# Editing a minibinder against a bacterial NUDIX hydrolase

Our target was a bacterial NUDIX hydrolase, from a family known for cleaving nucleoside diphosphate derivatives.

Its sequence, possibly one domain of the protein: MVDKSFYKKVVIVFLHNDFNSYLLQLRDFKSSIIFPGHWGAFGGAIEEGESPIAALSRELTEEIGYSPETFNFFREVNKDQQKLNIHMFYSSMSVSLAELNLMEGTDMGMFTIEEILSKNLYSQKLGKDFPMVPLLLELFLEFFENIDKNIRAY

We began from this 72-residue minibinder: MKPLKDFTPEEYKALFEKYPDDEEVLRGIYKELYATIEEKEKDPDVPEEYLEQLQEAFTILGEMLLPEYFDR

Computed backbone of the complex, before any changes:
Amino acid sequence: MVDKSFYKKVVIVFLHNDFNSYLLQLRDFKSSIIFPGHWGAFGGAIEEGESPIAALSRELTEEIGYSPETFNFFREVNKDQQKLNIHMFYSSMSVSLAELNLMEGTDMGMFTIEEILSKNLYSQKLGKDFPMVPLLLELFLEFFENIDKNIRAY
Amino acid sequence: MKPLKDFTPEEYKALFEKYPDDEEVLRGIYKELYATIEEKEKDPDVPEEYLEQLQEAFTILGEMLLPEYFDR
């Protein structure tokens, strides 16, 4: 039994619309952040004494000025090499992309599952494709294989 | 030791493996590798394959620093 209480605890959320497209954020092009110029999902570190849902709501409000009222838990994943404990969520957006206020990052966009899987992630603002953060693509694949099938079955 | 900007992709990877738990050193290398890729992308004489190898090294290092992704 491995004690993992010292792992860094983080949240991520896959926000989607009614058309099975997912909101991603293009990270800024600066050396002070990890994976600059990559598409990522929203999330961040869980602060001391903060619940995972409270962390999600805080991070989303800071990043795009919006937080859904409810979050659906998907899975808790550990990355042992990085000493990360990841709480994965998904939620349906109650607003359109046009209603969001990008407060962090260079661009944001709605991408279909096929666009994410094929890495066809075009930035309208910059007029070309950019890569996705590899961990987030891996986690999205796990999510898609297990949750998106269930969503579509509805 | 030669300047980091002159390291090959393989030399960068070997350097990461030498300091796997030294976040300060790894962050310094990350910043330099980012600047090097930016410079090489502007150079028409740099083969696309070489850029891809540098980007691969950058990705590996980013995964080593992954907890910091969540701090911004």

The site took in the target's loop from F29 to P36, strand residues including K8, V10, R27 and L84, and a helical stretch from P134 to L136. The binder met it with its second and third helices and its tail.

Every structure and binding outcome here was predicted by computer, and none was measured. A script chose the edits, and each mutant was compared with the parent, meaning the best design up to that point.

## 1. F58Y and F70L

F58Y with F70L was likely a large setback. In the parent, the binder's F58 rested on target P36. Its F70 lay among target V10, I12, G44, L84 and L135, with a backbone hydrogen bond to A45. The mutant could not be placed reliably, so we had no new contacts to read. Leucine may have underfilled that hydrophobic pocket, though the hydroxyl added at 58 could also have mattered. We kept the starting design.

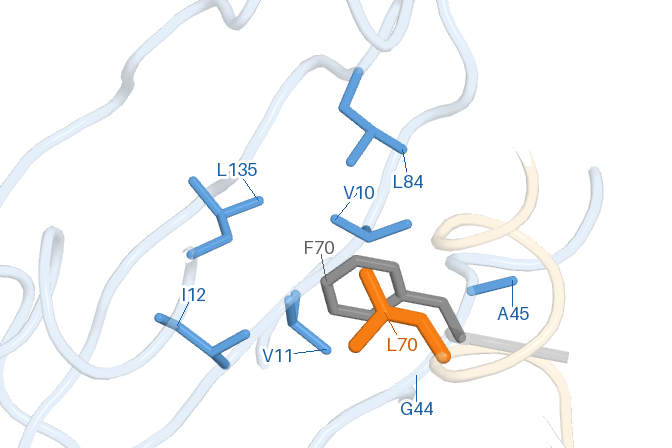
F70L is shown near target V10, I12, L84 and L135, with the old side chain gray, the new one orange and target residues blue. In every panel, a dashed line is a polar contact in that particular model; the text goes by what most predictions agree on, which may be fewer bonds.

## 2. A35E and L66I

The A35E, L66I mutant was expected to bind more tightly than the parent. On the binder's second helix, A35 had made no lasting contact, whereas glutamate hydrogen-bonded to target S31. On the third helix, isoleucine at 66 kept leucine's contacts with target Q82 and L135 but traded L84 for F35. Nearby, binder E63 gave up a backbone hydrogen bond to target Q82 and settled against P134. The new polar bond or the repacking could have helped, and both edits went into the new parent.

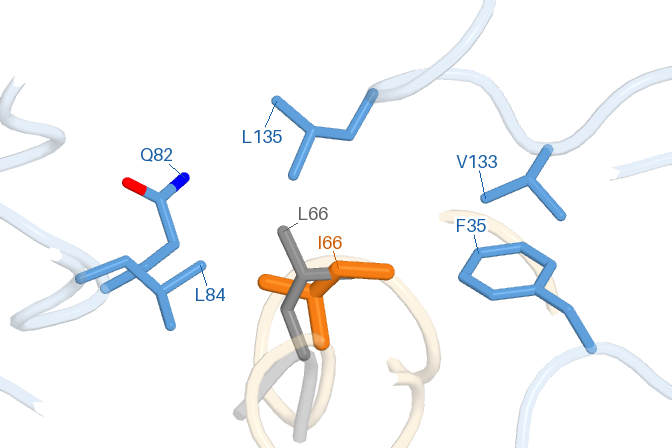
L66I is shown with target F35, Q82, L84 and L135.

## 3. L65V and Y69I

With L65V and Y69I in place, predicted binding was far weaker. Valine at 65 still touched target I34, as leucine had. The binder's Y69 had lain against target R27, V133 and L136 and hydrogen-bonded to the backbone of A41. Isoleucine kept R27 and V133 and picked up I34 and F35, but lost L136 and the bond. I would suspect that it was too short to replace the ring, although we cannot clear L65V. The parent stayed.

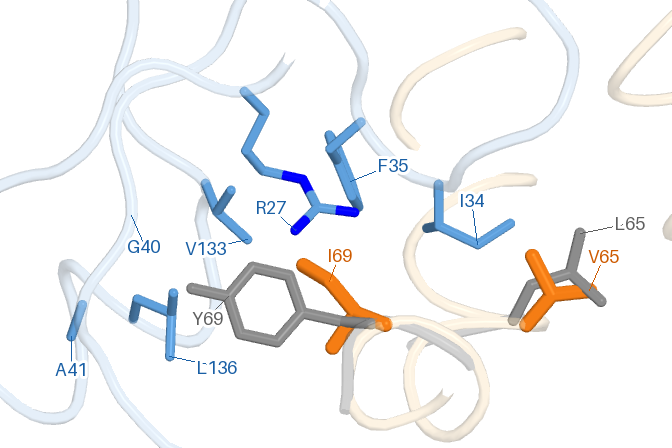
Y69I and L65V are shown with target R27, I34, A41, V133 and L136.

## 4. E63Y and F70L

The binder carrying E63Y and F70L fell far below the parent in modelled binding. Its E63 had touched target P134, and F70 had occupied the pocket by V10 and L84, but the mutant had no dependable pose. Leucine at 70 had now accompanied this result with different partners, which made it the natural suspect. Neither edit was kept.

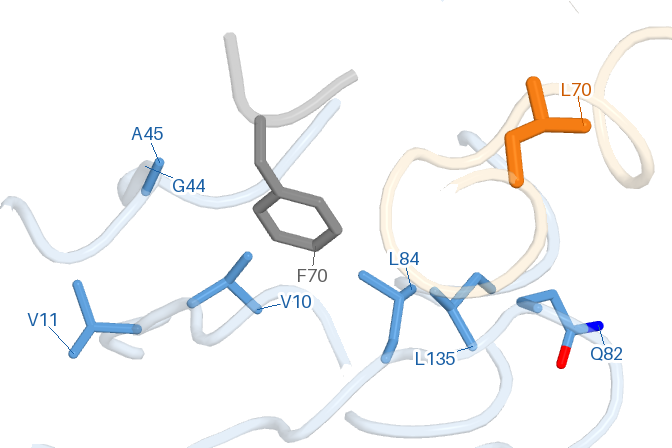
F70L, laid onto the earlier design's pose, is shown with target V10, G44, L84 and L135.

## 5. F70I and D71E

F70I with D71E was probably a major step backward. The binder's D71 had formed a salt bridge with target K8, right beside the F70 pocket. Again the model found no convincing complex. Glutamate preserved the charge, while isoleucine removed an aromatic ring, so I would lean toward position 70 as the cause. We discarded both.

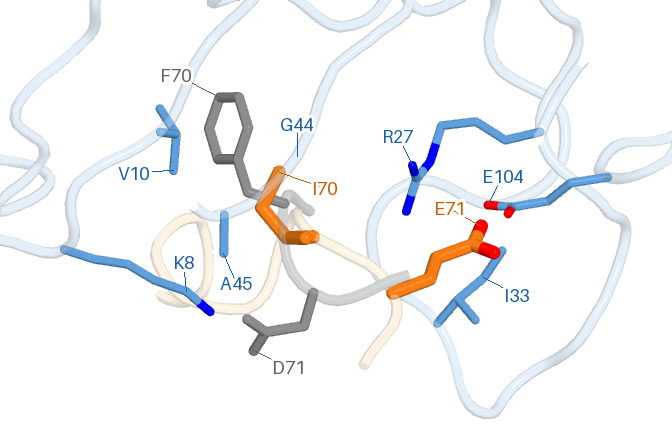
F70I and D71E are shown with target K8, V10, G44 and A45.

## 6. P20K and R72Q

The P20K, R72Q mutant was predicted to bind more tightly than the parent. Position 20, in a binder loop, made no sustained target contact as either residue. At the binder's tip, R72 had only grazed target R27 and E104. Glutamine hydrogen-bonded to target R27 and the backbone of I34, and leaned on I33, though binder P67 lost its backbone bond to target K8.

A neutral amide plausibly suited the target's arginine better than another positive charge did, but P20K may have contributed indirectly. This mutant became the parent.

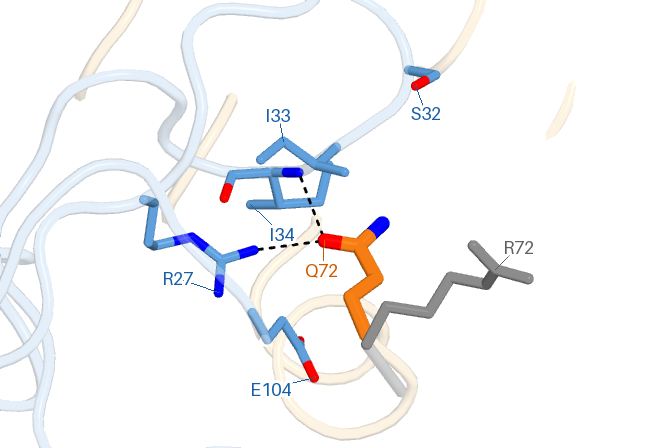
R72Q is shown with target R27, I33, I34 and E104.

## 7. P67E and Y69D

Once P67E and Y69D were in, the binder was modelled as binding much less well. Glutamate at 67 touched target K8 and L84, where proline had touched Q82 and L84. Aspartate at 69 formed a salt bridge with target R27 and a hydrogen bond to the I34 backbone, but abandoned V133, L136 and A41. Binder F70 also lost target L135. Notice that new polar bonds apparently could not make up for the lost hydrophobic packing, or perhaps for the loss of proline's rigidity. The parent stood.

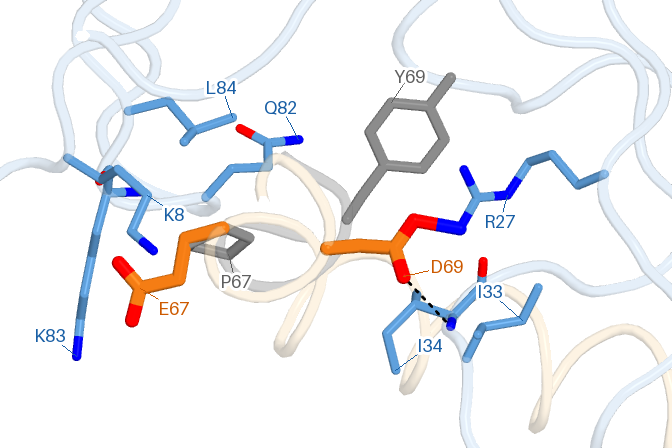
Y69D and P67E are shown with target K8, R27, I34, Q82 and L84.

## 8. Y34M and T59K

Carrying Y34M and T59K, the binder underperformed the parent in predicted binding. Its Y34 had covered target F29, K30, S31 and P36, and methionine let go of F29. Lysine at 59 reached target P134, which threonine had only brushed. Binder E35 also lost its hold on target S31, so a looser fit along that loop may have been the cost. We kept neither edit.

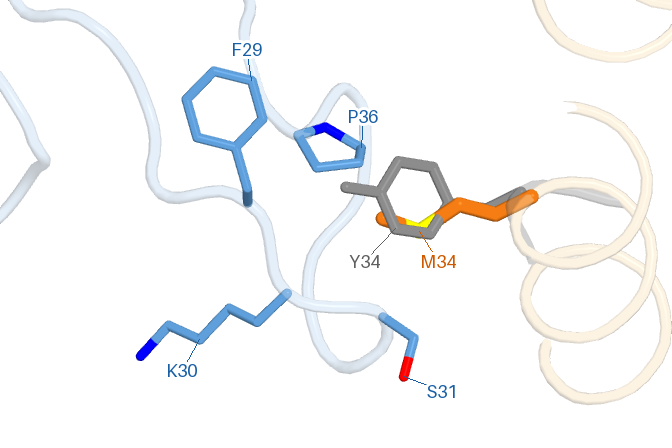
Y34M is shown with target F29, K30, S31 and P36.

## 9. E63D and E68Q

E63D with E68Q was likely a wash. The shorter aspartate at binder position 63 drew back from target P134, only skimming it, F35 and Q82. Glutamine at 68 lay against target I34 just as glutamate had. This suggested that neither the contact at 63 nor the charge at 68 counted for much. The parent was retained.

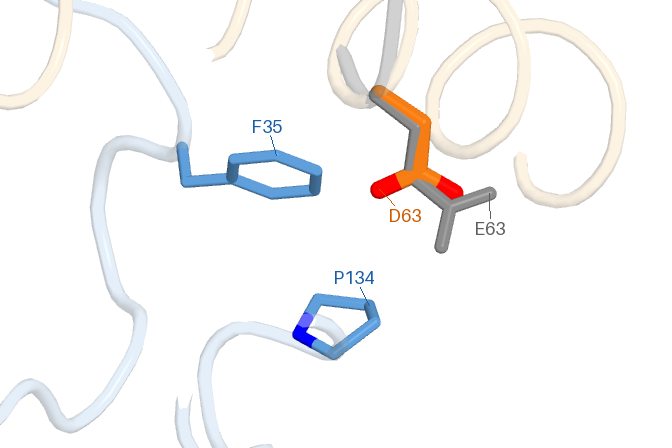
E63D is shown with target F35 and P134.

## 10. Y30F and Y69R

The Y30F, Y69R mutant was expected to bind far less tightly than the parent. Binder Y30 had rested on target I34 and P36 and hydrogen-bonded to the F35 backbone, while Y69 had reached target V133, L136 and A41. No trustworthy pose emerged for the mutant. Phenylalanine lacked a hydroxyl to donate, and arginine would have brought positive charge beside target R27. Either could have hurt, and both were dropped.

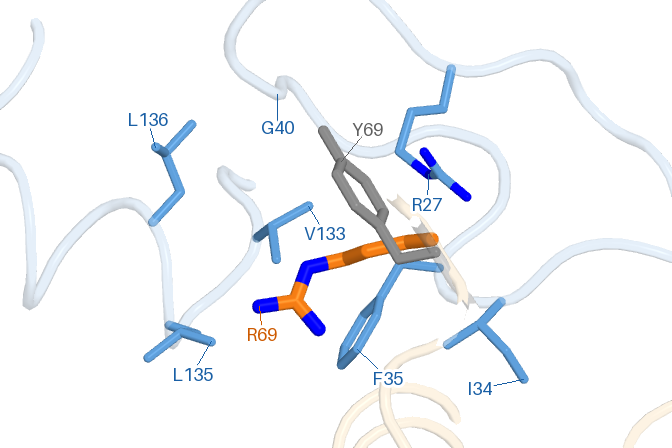
Y69R is shown with target R27, I34, V133 and L136.

## 11. E63L and F70N

With E63L and F70N, computed binding was much worse. The model could not settle on a complex, so we could not tell whether leucine kept E63's contact with target P134. A small, polar asparagine seemed a poor match for the pocket around target V10, I12 and L84, in line with the earlier losses of the ring at 70. The parent was unchanged.

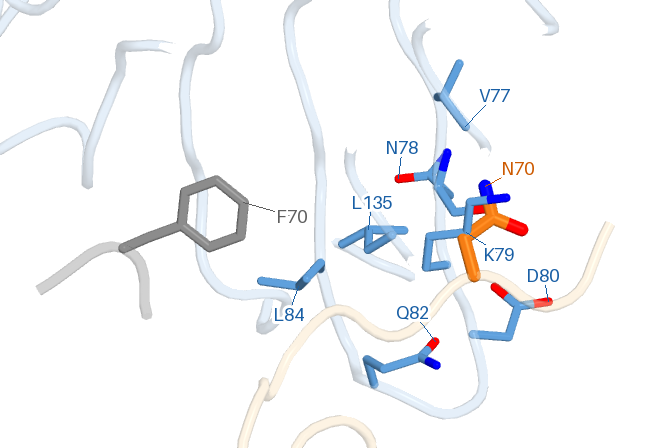
F70N, laid onto the earlier design's pose, is shown with target D80, Q82, L84 and L135.

## 12. K31L and T59M

The binder bearing K31L and T59M trailed the parent in modelled binding. Leucine at 31 touched target S31, as lysine had, and methionine at 59 turned a glancing contact with target P134 into a firmer one. As in mutant 8, however, binder E35 came away from target S31. A long side chain at 59 may have nudged the binder out of position, though neither mutant isolated that effect. Both edits were set aside.

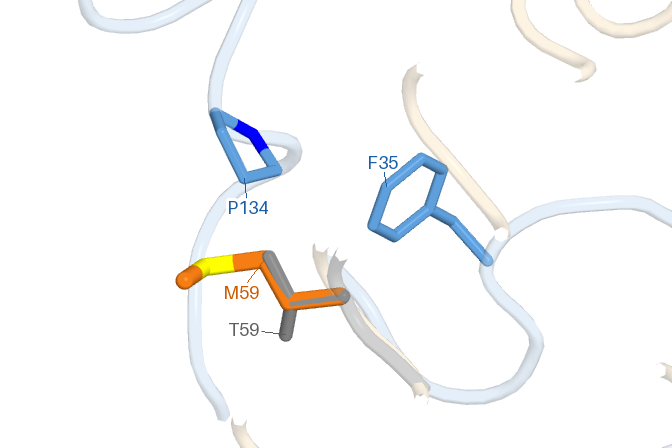
T59M is shown with target F35 and P134.

## 13. R27W and E63W

R27W with E63W was likely a setback. The binder's own R27 had hydrogen-bonded to the backbone of target S31 and S32. Tryptophan lay along S32, I33 and I34 without those bonds, and binder E35 lost target S31 too. The tryptophan at 63 spread from target P134 onto Q82 and L135. Extra bulk seemed a poor trade for hydrogen bonds to the loop, and the parent remained.

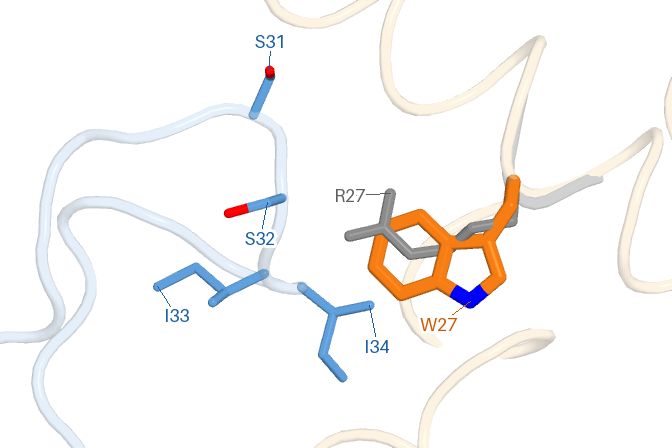
R27W is shown with target S31, S32, I33 and I34.

## 14. R27K and Y30W

The R27K, Y30W mutant was predicted to bind less tightly than the parent. Lysine at binder position 27 kept the charge but none of arginine's steady contacts. Tryptophan at 30 still covered target I34 and P36, but hydrogen-bonded to the backbone of S31 and I33 instead of F35. Binder E35 and E63 lost target S31 and P134, respectively. Together with mutant 13, this suggested that arginine's guanidinium group helped hold the loop. We kept the parent.

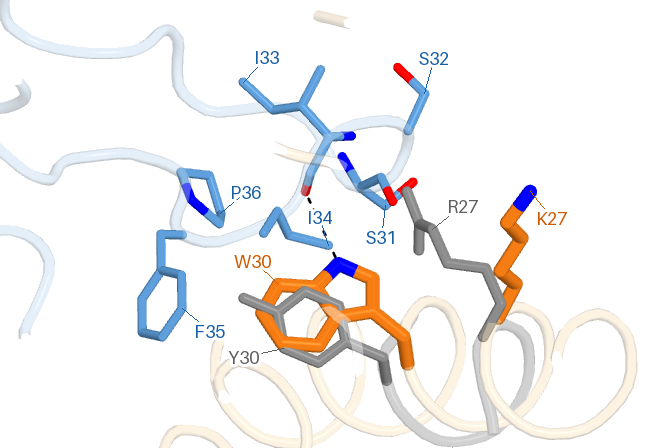
Y30W and R27K are shown with target S31, S32, I33, I34, F35 and P36.

## 15. T59V and E63I

With T59V and E63I in place, the binder plausibly bound about as well as before. Valine, close to threonine in size, made firmer contact with target F35. Isoleucine at 63 slipped back from target P134 to a faint touch, much as aspartate had. These positions seemed tolerant of compact side chains, but with no predicted gain, the parent stayed.

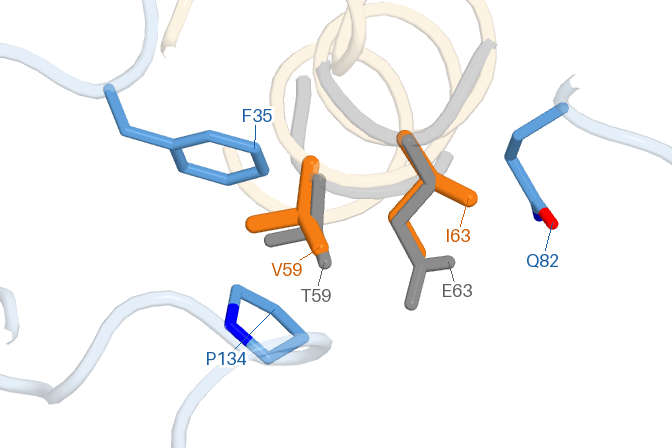
E63I and T59V are shown with target F35, Q82 and P134.

## 16. Y69F and F70W

Carrying Y69F and F70W, the binder fell short of the parent in predicted binding. Phenylalanine at 69 retained target R27, V133 and L136 and added I34, but lost the hydrogen bond to A41. Tryptophan at 70 kept the backbone bond to target A45, yet exchanged I12 and L135 for K8 and L136. Binder I66 and P67 lost target L135 and L84, respectively.

This loss was milder than with any nonaromatic replacement at either position. Rings probably preserved much of the fit, with the missing hydroxyl or the larger indole exacting a price. Neither edit was adopted.

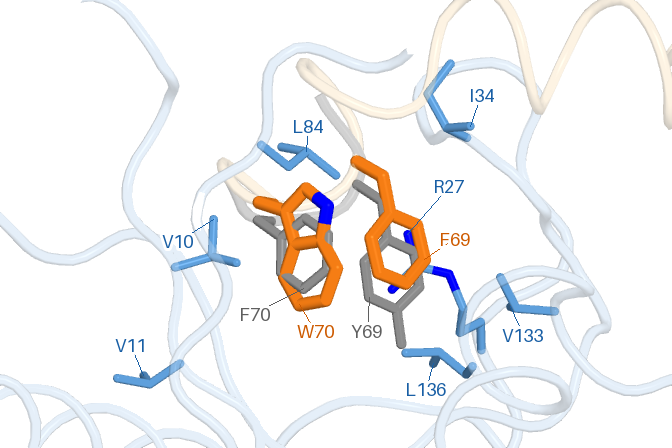
F70W and Y69F are shown with target V10, R27, I34, L84, V133 and L136.

## 17. E63F and E68Y

E63F with E68Y was probably a step backward. Phenylalanine at 63 kept target P134 and added L135, while tyrosine at 68 largely withdrew from target I34. Binder Q72 gained a hydrogen bond to the backbone of target S32. These contacts did not clearly explain the decline, and the parent was kept.

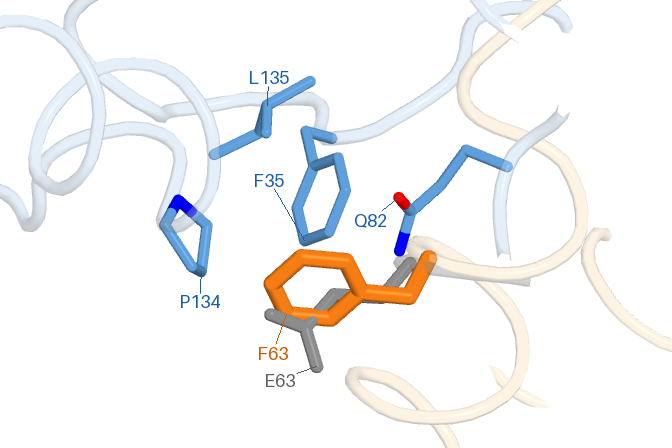
E63F is shown with target F35, Q82, P134 and L135.

## What this target wanted

The best design was mutant 6, which carried P20K, A35E, L66I and R72Q and was predicted to bind better than the starting design, with a confidently modelled interface.

Its sequence: MKPLKDFTPEEYKALFEKYKDDEEVLRGIYKELYETIEEKEKDPDVPEEYLEQLQEAFTILGEMLIPEYFDQ

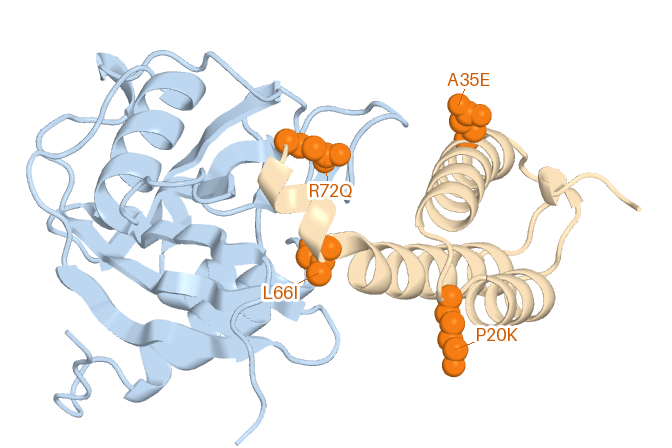
The whole final complex is shown with the target pale blue, the binder pale orange and the side chains that differ from the start as orange spheres.

So what did the predictions favor? Remember that edits always came in pairs, so credit to any one position is an inference. The strongest preference was for aromatic rings at binder positions 69 and 70. Phenylalanine at 70 suited the pocket of target V10, I12, L84 and L135, and tyrosine at 69 combined packing on V133 and L136 with a hydrogen bond to A41.

Along the target's F29 to P36 loop, the predictions favored arginine at binder position 27 for backbone hydrogen bonds, tyrosines at 30 and 34 for broad packing, and glutamate at 35 to reach S31. They also favored designs with hydrophobic isoleucine at 66 and neutral glutamine at 72, the latter beside target R27.

Binder positions 59, 63 and 68 tolerated modest changes, but mutants with long or aromatic side chains there all had weaker predicted binding. The predictions argued against adding bulk simply to gain contacts, against loosening the hold on target S31, and above all against giving up either ring at 69 or 70.